At the heart of this site sits an aspartate on a helix, a fixed negative charge beside a greasy patch of phenylalanine, methionine, leucine and isoleucine. A binder has to satisfy both characters at once. The target is a DUF1311 domain-containing protein from Alphaproteobacteria, possibly one domain of a longer chain, and the binder is a nanobody.

Target sequence: MLLPRVLAAGAPVWNCADPQVQQEIHRADKALNAQWKLASEEMKRRDERDGKPMDGRSGHMATPLAAQRAWLKLRDAHCQLDGYLFRAGSMEPLIVATCRTSLTEARTKQLQDLIEQQ

Starting nanobody: QVQLQESGGGSVQAGGSLTLSCAASGYISSRSITGWFRQAPGKENEGVAAIDNGGGATTYADSVKGRFTISRDNAKDTVYLRMNSLKPEDTAIYYCASRQYSSELGSARTYWGQGTQVTVSS

In silico complex, binder last:
Amino acid sequence: MLLPRVLAAGAPVWNCADPQVQQEIHRADKALNAQWKLASEEMKRRDERDGKPMDGRSGHMATPLAAQRAWLKLRDAHCQLDGYLFRAGSMEPLIVATCRTSLTEARTKQLQDLIEQQ
Amino acid sequence: QVQLQESGGGSVQAGGSLTLSCAASGYISSRSITGWFRQAPGKENEGVAAIDNGGGATTYADSVKGRFTISRDNAKDTVYLRMNSLKPEDTAIYYCASRQYSSELGSARTYWGQGTQVTVSS
């Protein structure tokens, strides 16, 4: 199954062509996609184990997926804003890329913590 | 809280060289961009060069490419700007700045040094 981030093809890196920056972005995206797979598999296992919630909610998988899709949009928009607010000509692409990598690494940790908390 | 201390500014003749240092102290995040801005009298701030603390990616303003080199010593938390072939147009106050990223949206902070004067005489 292709995760939402993988479906976005690793988001374009046209903001900075530096190979090291591109490598860091790809490394962070790959780690996020791997952790998302673990989290989504765990939420599917909980849905299979627990059945549909008695309160009519969509179960363990629906909310984390919606959150992940919203987070991807927020990451990209926020980092474009970050680059714009601190733009100094040639620095903007590096700022956008670094912001994106940092937030992606943080999200990977958040997803890890999510499935480790009962 | 990050504190930045610049050093290495001064006066030199056109064609000369200077190296600026920016030493960071306090908490330094795992992802940051540190760089140099300059402001000449009557002009807006110009980003000169920047380096990330991850892969060491660098960027330079077109006006300094080939003459200036930015580098980082992670053990000393210090960023250097080696300025060669200096021109009178490089005369400015040079500011070190560091943007520190955190796990929370909107919590990235930019810290600025006090600035150091570079004067290039004809």
């Amino acid at each position: 199954m292709l995760l939402p981030r993988v479906l976005a093809a690793g988001a374009p890196v046209w903001n900075c062509a530096d190979p090291q920056v591109q490598q860091e972005i790809h490394r962070a995206d790959k780690a996020l996609n791997a952790q998302w797979k673990l989290a989504s598999e765990e939420m599917k296992r909980r849905d299979e184990r627990d059945g549909k919630p008695m309160d009519g909610r969509s179960g363990h998988m629906a909310t984390p997926l919606a959150a992940q899709r919203a987070w991807l949009k927020l990451r990209d928009a926020h980092c474009q804003l970050d680059g714009y607010l601190f733009r100094a000509g040639s620095m903007e692409p590096l700022i956008v890329a670094t912001c994106r990598t940092s937030l992606t690494e943080a999200r990977t940790k958040q997803l890890q913590d999510l499935i480790e908390q009962q | 809280q990050v504190q930045l201390q610049e050093s290495g500014g001064g006066s030199v003749q056109a064609g000369g060289s200077l190296t600026l240092s920016c030493a960071a102290s306090g908490y330094i995040s795992s992802r940051s961009i540190t760089g140099w801005f300059r402001q000449a009298p009557g002009k807006e701030n110009e980003g000169v060069a920047a380096i990330d603390n991850g892969g060491g990616a660098t960027t330079y303003a077109d006006s300094v490419k080939g003459r200036f080199t930015i580098s980082r010593d992670n053990a000393k938390d210090t960023v250097y700007l080696r300025m060669n072939s200096l021109k009178p147009e490089d005369t400015a106050i040079y500011y070190c700045a560091s943007r520190q990223y955190s796990s929370e949206l909107g919590s990235a902070r930019t810290y600025w040094g006090q600035g150091t004067q570079v004067t290039v005489s004809s």

Residues are numbered sequentially along each chain, not by an antibody scheme. The aspartate is the target's D82. In the starting model, the binder's R99 (CDR3) forms a salt bridge with it and Y101 (CDR3) hydrogen-bonds to it. R31 (CDR1) bridges two more target acids, E24 and E105. I33 (CDR1) covers L94, I95 and T98, while T59 (CDR2) hydrogen-bonds to S90.

Structures and outcomes alike are computed, not measured: each effect below rests on how a structure prediction model scores the interface. Whether any of these designs really binds is unknown. Each design is compared with the working design, the best so far.

Design 1: R31K and R99K

With R31K and R99K installed, the binder is predicted to prove equivalent, so the working design stays as it was. At position 31 in CDR1, lysine keeps the salt bridge with E105 but loses the one with E24. At 99 in CDR3, it keeps the bridge to D82 and still touches F86. A likely reason for the small effect is that both edits preserve a positive charge facing target acids.

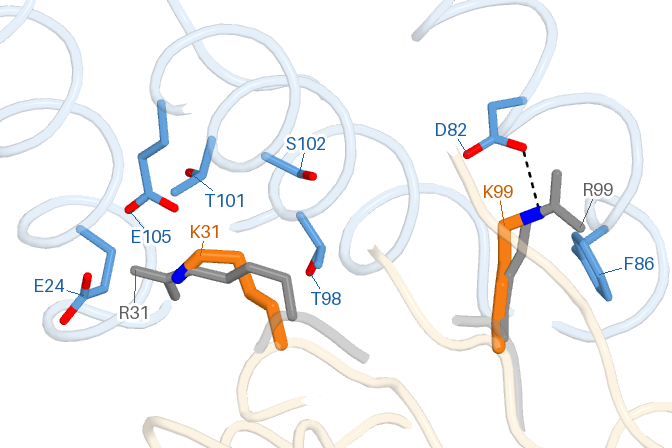
R31K and R99K with the old side chains in gray, the new ones in orange and target residues, including E24, D82 and E105, in blue. Each close-up shows one of several predicted models, with close polar atoms joined by dashes; the text goes by what most predictions agree on, which may be fewer bonds.

Design 2: R31Y and Y101H

Scoring R31Y with Y101H suggests far poorer binding to the target, and neither edit is kept. Before the change, R31 pairs with E24 and E105, while Y101 hydrogen-bonds to D82 and lies against T98, C99 and S102. Afterwards, the model places neither new side chain reliably. Losing the positive charge at 31 may contribute, but the two edits come together and the blame can't be divided.

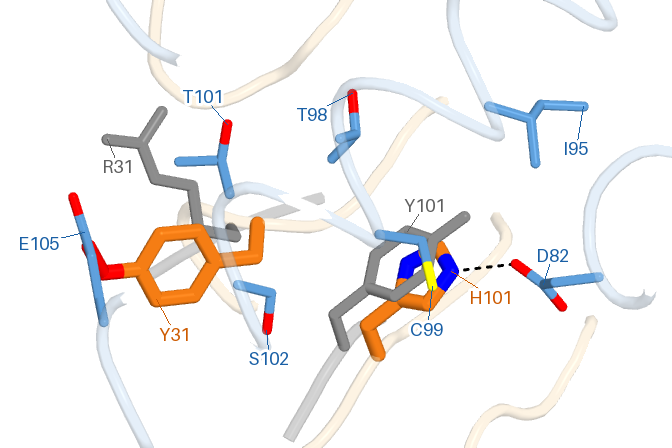
R31Y and Y101H near target residues including D82, T98 and E105.

Design 3: L105M

Quick pass on L105M: it seems binding-neutral in the model, and the working design is unchanged. L105 lies in CDR3, resting against the target's L74, H78 and L103. Methionine, also hydrophobic, only grazes L103. Since contact is lost without a predicted penalty, the leucine's packing probably contributes little here.

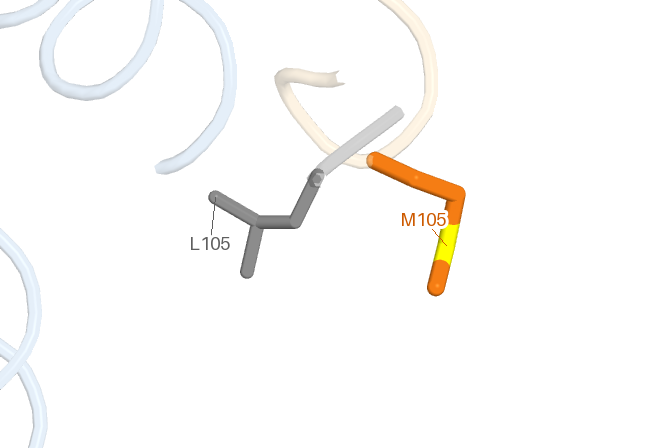
L105M, with the old binder laid onto the new pose; no target residue is close enough to be drawn.

Design 4: R31Y, A97V and Y101F

With R31Y, A97V and Y101F installed, the binder is predicted to prove inferior, and the working design stands. Y31 hydrogen-bonds to E105 and touches S102, but it can't replace arginine's salt bridges to E24 and E105. V97, in CDR3, gains contact with M91. F101 keeps T98 and C99 and reaches I95, but without its hydroxyl it loses the hydrogen bond to D82. The lost charge at 31 is a plausible cause, though not an isolated one.

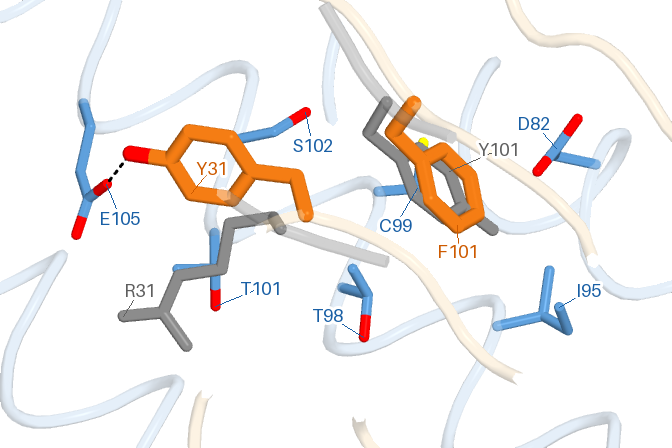
R31Y and Y101F near target residues including D82, I95 and E105.

Design 5: G55V, A57V and Y101F

Scoring G55V, A57V and Y101F together suggests unchanged binding to the target, so none is carried forward. In CDR2, V55 settles against Q20, which the glycine only brushes. V57 gains D18, V21 and L94, but the backbone hydrogen bond from position 57 to Q20 disappears. F101 again gives up the D82 hydrogen bond while keeping an aromatic ring against I95, T98 and C99. Perhaps the added hydrophobic contact offsets the lost polar ones.

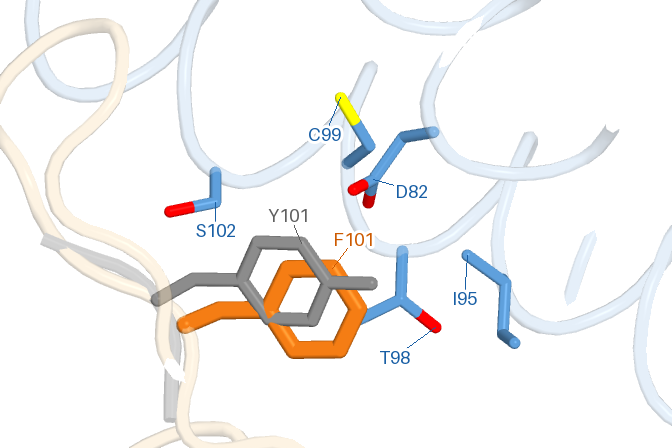
Y101F near target residues D82, I95, T98, C99 and S102.

Design 6: I33V

Quick pass on I33V: it seems to help binding, as modelled, and valine enters the working design. Position 33 is in CDR1, over the hydrophobic patch. Isoleucine touches L94, I95 and T98; the smaller valine holds all three and adds M91. Elsewhere, R31 comes against E105, R99 against I95, and the backbone of A49 hydrogen-bonds to S90. Since this is a single edit, the predicted gain belongs to it. A slimmer side chain may simply let the surfaces settle closer.

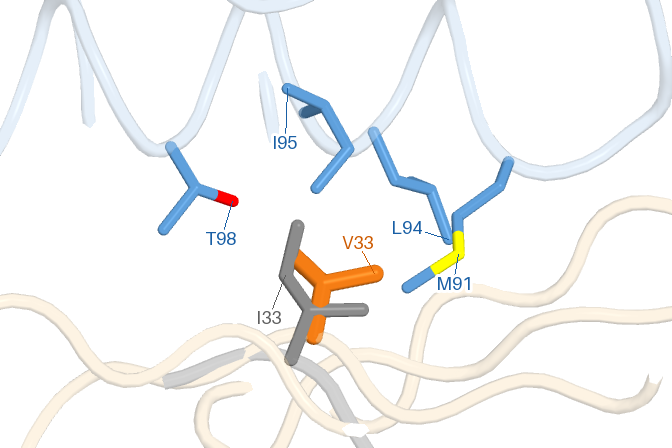
I33V near target residues M91, L94, I95 and T98.

Design 7: R31M, R99I and Y101E

With R31M, R99I and Y101E installed, the binder is predicted to prove far inferior, and the working design stays put. Two arginines that form salt bridges, R31 with E24 and E105 and R99 with D82, become neutral. Y101, a hydrogen-bonding partner of D82, becomes an acid. None of the three new side chains is placed with confidence. The likely problem is charge: positive partners vanish and a negative one arrives at an acidic site, though no single edit can be singled out.

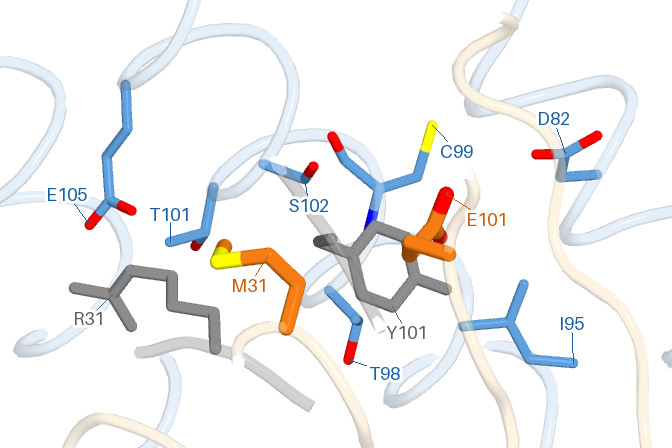
R31M and Y101E near target residues including D82, T101 and E105.

Design 8: V33F

Scoring V33F suggests far poorer binding to the target, and valine stays in the working design. V33 nestles among M91, L94, I95 and T98. Phenylalanine is hydrophobic too, but much larger, and the model finds no reliable position for it. As the only edit, it carries the whole predicted loss. Size is the likely reason, because greasy character is retained.

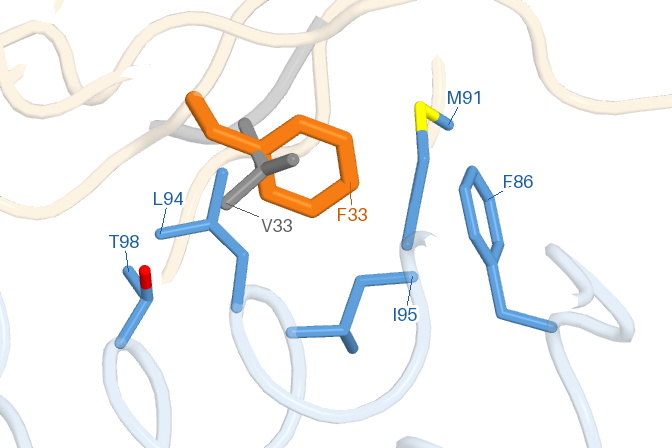
V33F near target residues including F86, M91, L94 and I95.

Design 9: G35I

Quick pass on G35I: it seems binding-neutral by prediction, and the working design keeps its glycine. G35, in CDR1, only grazes M91, whereas isoleucine lies against both M91 and F86. But V33 and the framework residue F37 lose their own contacts with M91, and R31 moves off E105. The new hydrophobic contact may largely replace old ones rather than add to them.

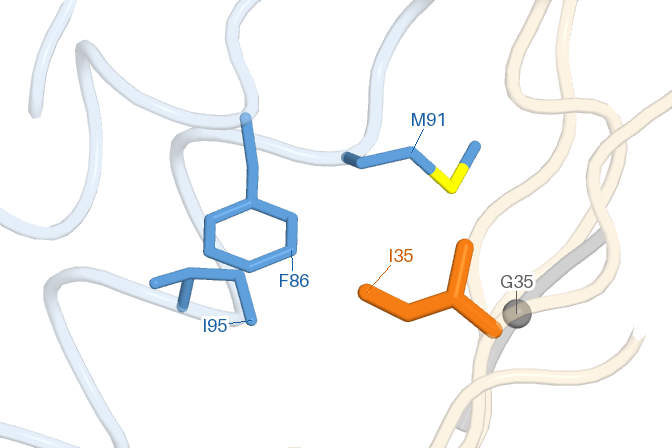
G35I near target residues F86, M91 and I95.

Design 10: I51Y, D52M and G55V

With I51Y, D52M and G55V installed, the binder is predicted to prove superior, and all three CDR2 edits join the working design. Y51 grazes L94 just as isoleucine does. D52 only skims V21, L94 and T98; M52 rests firmly against them. V55 gains contact with Q20, V21 and E24. In exchange, A57 loses D18, and R31 shifts its packing from E105 to E24. Swapping an acid for a hydrophobic side chain near V21 and L94 is a sensible explanation, but the shares of the three edits remain unknown.

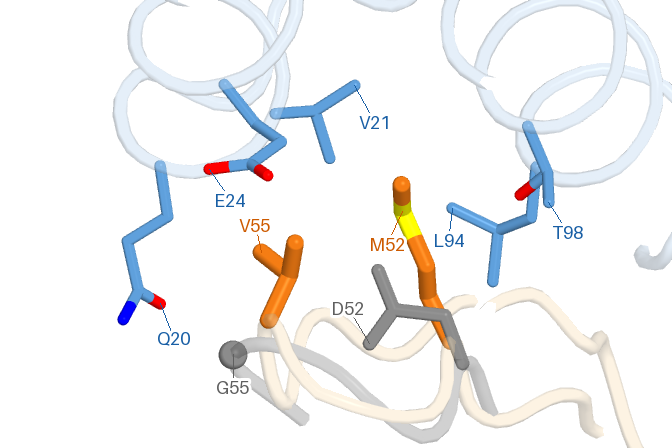
D52M and G55V near target residues Q20, V21, E24, L94 and T98.

Design 11: Y51H and S103I

Scoring Y51H with S103I suggests unchanged binding to the target, so the working design keeps Y51 and S103. H51 brushes L94 much as tyrosine does. In CDR3, S103 skims the target's S102 and A106, while isoleucine packs against E105 and A106. The extra contact brings no predicted gain, perhaps because part of it is with a charged residue that offers a greasy side chain little.

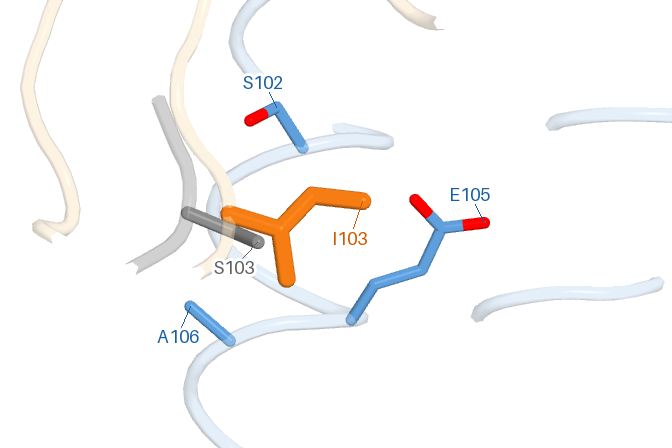
S103I near target residues S102, E105 and A106.

Design 12: R31S, R99K and S103I

Quick pass on R31S, R99K and S103I: the set seems to hurt binding badly in the model, and is dropped. S31 loses both salt bridges, to E24 and E105, and only grazes T98 and S102. K99 keeps its bridge to D82 and its contact with F86, though not with I95. I103 lies against A106. The short, uncharged serine is the most obvious suspect, but this design doesn't isolate it.

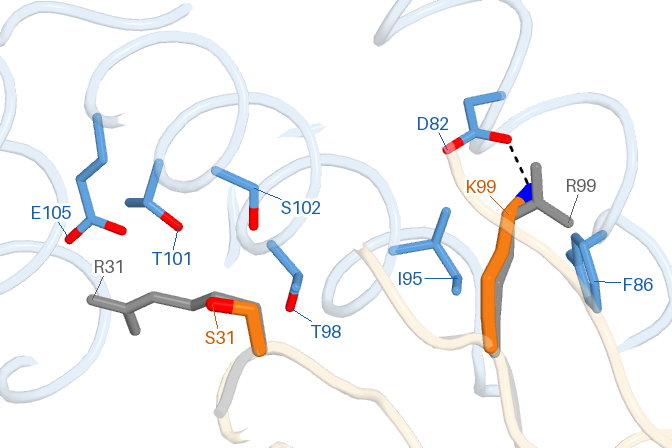
R31S and R99K near target residues including D82, F86 and E105.

Design 13: S102N and L105T

With S102N and L105T installed, the binder is predicted to prove superior, and both CDR3 edits enter the working design. Their direct contacts are thin: N102 skims the target's S102, as the binder's serine did, and T105 grazes A106, where leucine had no steady contact. The visible changes are nearby. S103 gains a backbone-to-backbone hydrogen bond with A106 and contact with E105, and R31 also returns to E105. The edits may help the loop settle, but the contacts don't show how.

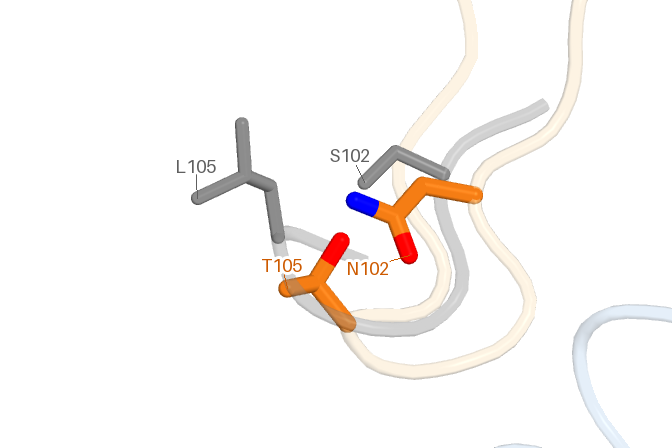
S102N and L105T; no target residue is close enough to be drawn.

Design 14: M52T, G54T and E104D

Scoring M52T, G54T and E104D suggests unchanged binding to the target, and the working design stays as it is. T52, smaller than methionine, keeps L94 but loses V21 and T98. T54, also in CDR2, gains a hydrogen bond to E24. D104, in CDR3, still lies against K109. The new polar contact may compensate for the lost hydrophobic ones.

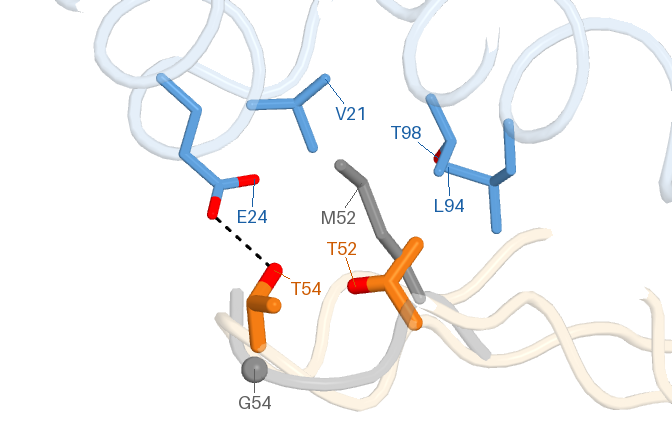
M52T and G54T near target residues V21, E24, L94 and T98.

Design 15: G54S and E104D

Quick pass on G54S and E104D: the pair seems binding-neutral, as computed, and isn't adopted. S54 hydrogen-bonds to E24, and D104 forms a salt bridge with K109. Against that, R31 loses its packing on E105, M52 its contact with T98, and V55 its contact with V21. Gains and losses plausibly cancel.

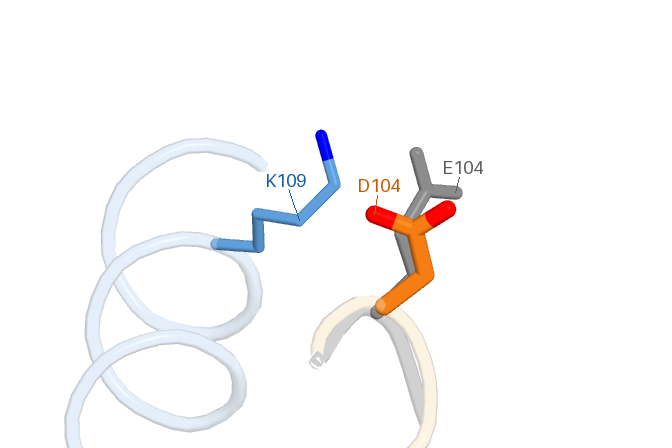
E104D near target residue K109.

Design 16: Y51I, G54S and E104D

With Y51I, G54S and E104D installed, the binder is predicted to prove equivalent, leaving the working design in place. I51 grazes L94 just as tyrosine does, and S54 again hydrogen-bonds to E24. This time D104 only skims K109 and A106. The same R31, M52 and V55 contacts slip away, so the polar gain probably does no more than balance them.

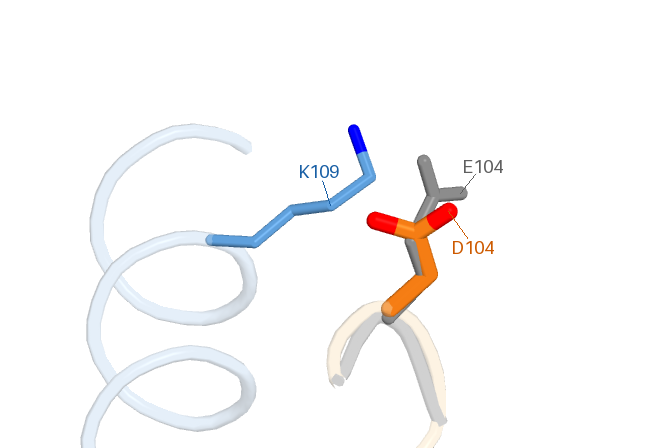
E104D near target residue K109.

Design 17: Y51I and A108S

Scoring Y51I with A108S suggests unchanged binding to the target, and neither is kept. I51 still only brushes L94, and position 108 in CDR3 has no steady target contact with either alanine or serine. With so little touching the target at either position, a small effect is unsurprising.

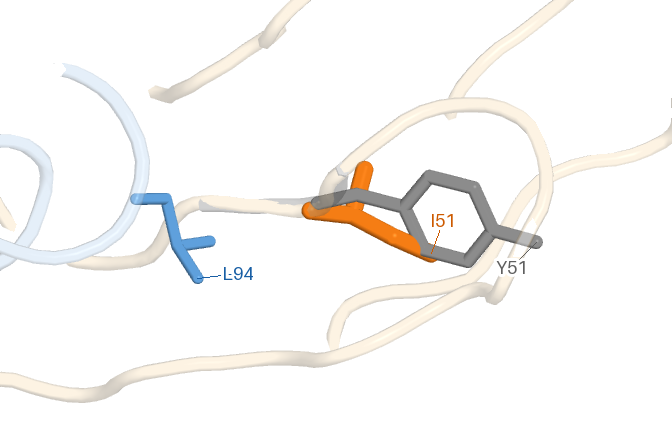
Y51I near target residue L94.

Design 18: E104D

Quick pass on E104D: alone, it seems binding-neutral in the model, so glutamate remains. Both side chains lie against K109, and both are acids. Keeping the negative charge beside a lysine probably explains the tolerance.

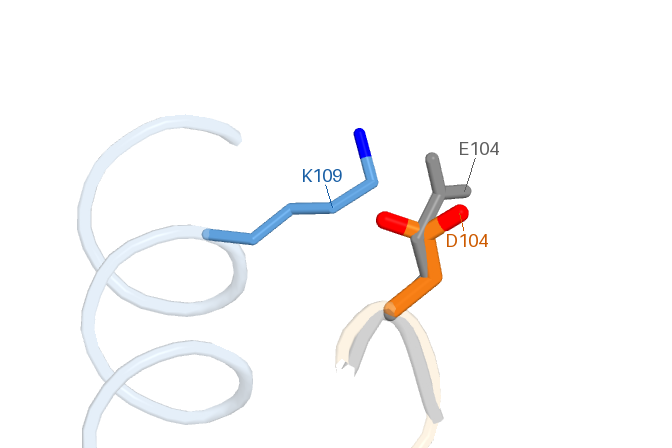
E104D near target residue K109.

The best design

The best design overall is the one reached with S102N and L105T. It also carries I33V, I51Y, D52M and G55V, and is predicted to be far better than the starting nanobody.

Best nanobody: QVQLQESGGGSVQAGGSLTLSCAASGYISSRSVTGWFRQAPGKENEGVAAYMNGVGATTYADSVKGRFTISRDNAKDTVYLRMNSLKPEDTAIYYCASRQYNSETGSARTYWGQGTQVTVSS

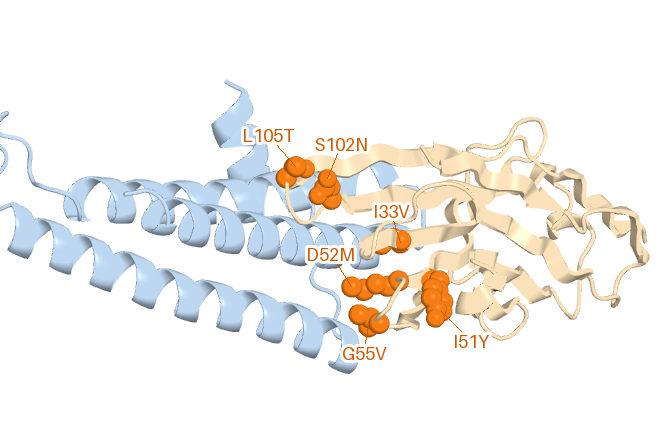
The whole complex, with the target in pale blue, the binder in pale orange and the side chains that differ from the start as orange spheres.

What this target wants from a binder

The predictions favor positive charge where the target is acidic. Position 31 faces E24 and E105: lysine is tolerated alongside R99K, whereas every set that puts tyrosine, methionine or serine there scores worse. Position 99 faces D82 and also seems to want a basic side chain, though its only neutral replacement, isoleucine, was tried in company.

Position 33 gives the clearest lesson, because its edits stand alone. Over M91, L94, I95 and T98, the predictions favor compact valine over isoleucine, and strongly disfavor bulky phenylalanine.

At 101, an aromatic ring against T98 and C99 looks suitable. Phenylalanine can be neutral despite losing the D82 hydrogen bond, while histidine and glutamate appear only in sets that fare far worse.

In CDR2, hydrophobic side chains at 52 and 55 suit the surface around V21 and L94, but their benefit is shown only as a group, and threonine at 52 is tolerated in another. T59, never varied, holds S90 by a hydrogen bond.

Avoid stripping charge from 31, crowding 33, or assuming that every new contact pays. The added hydrogen bonds from 54 to E24 bring no predicted gain.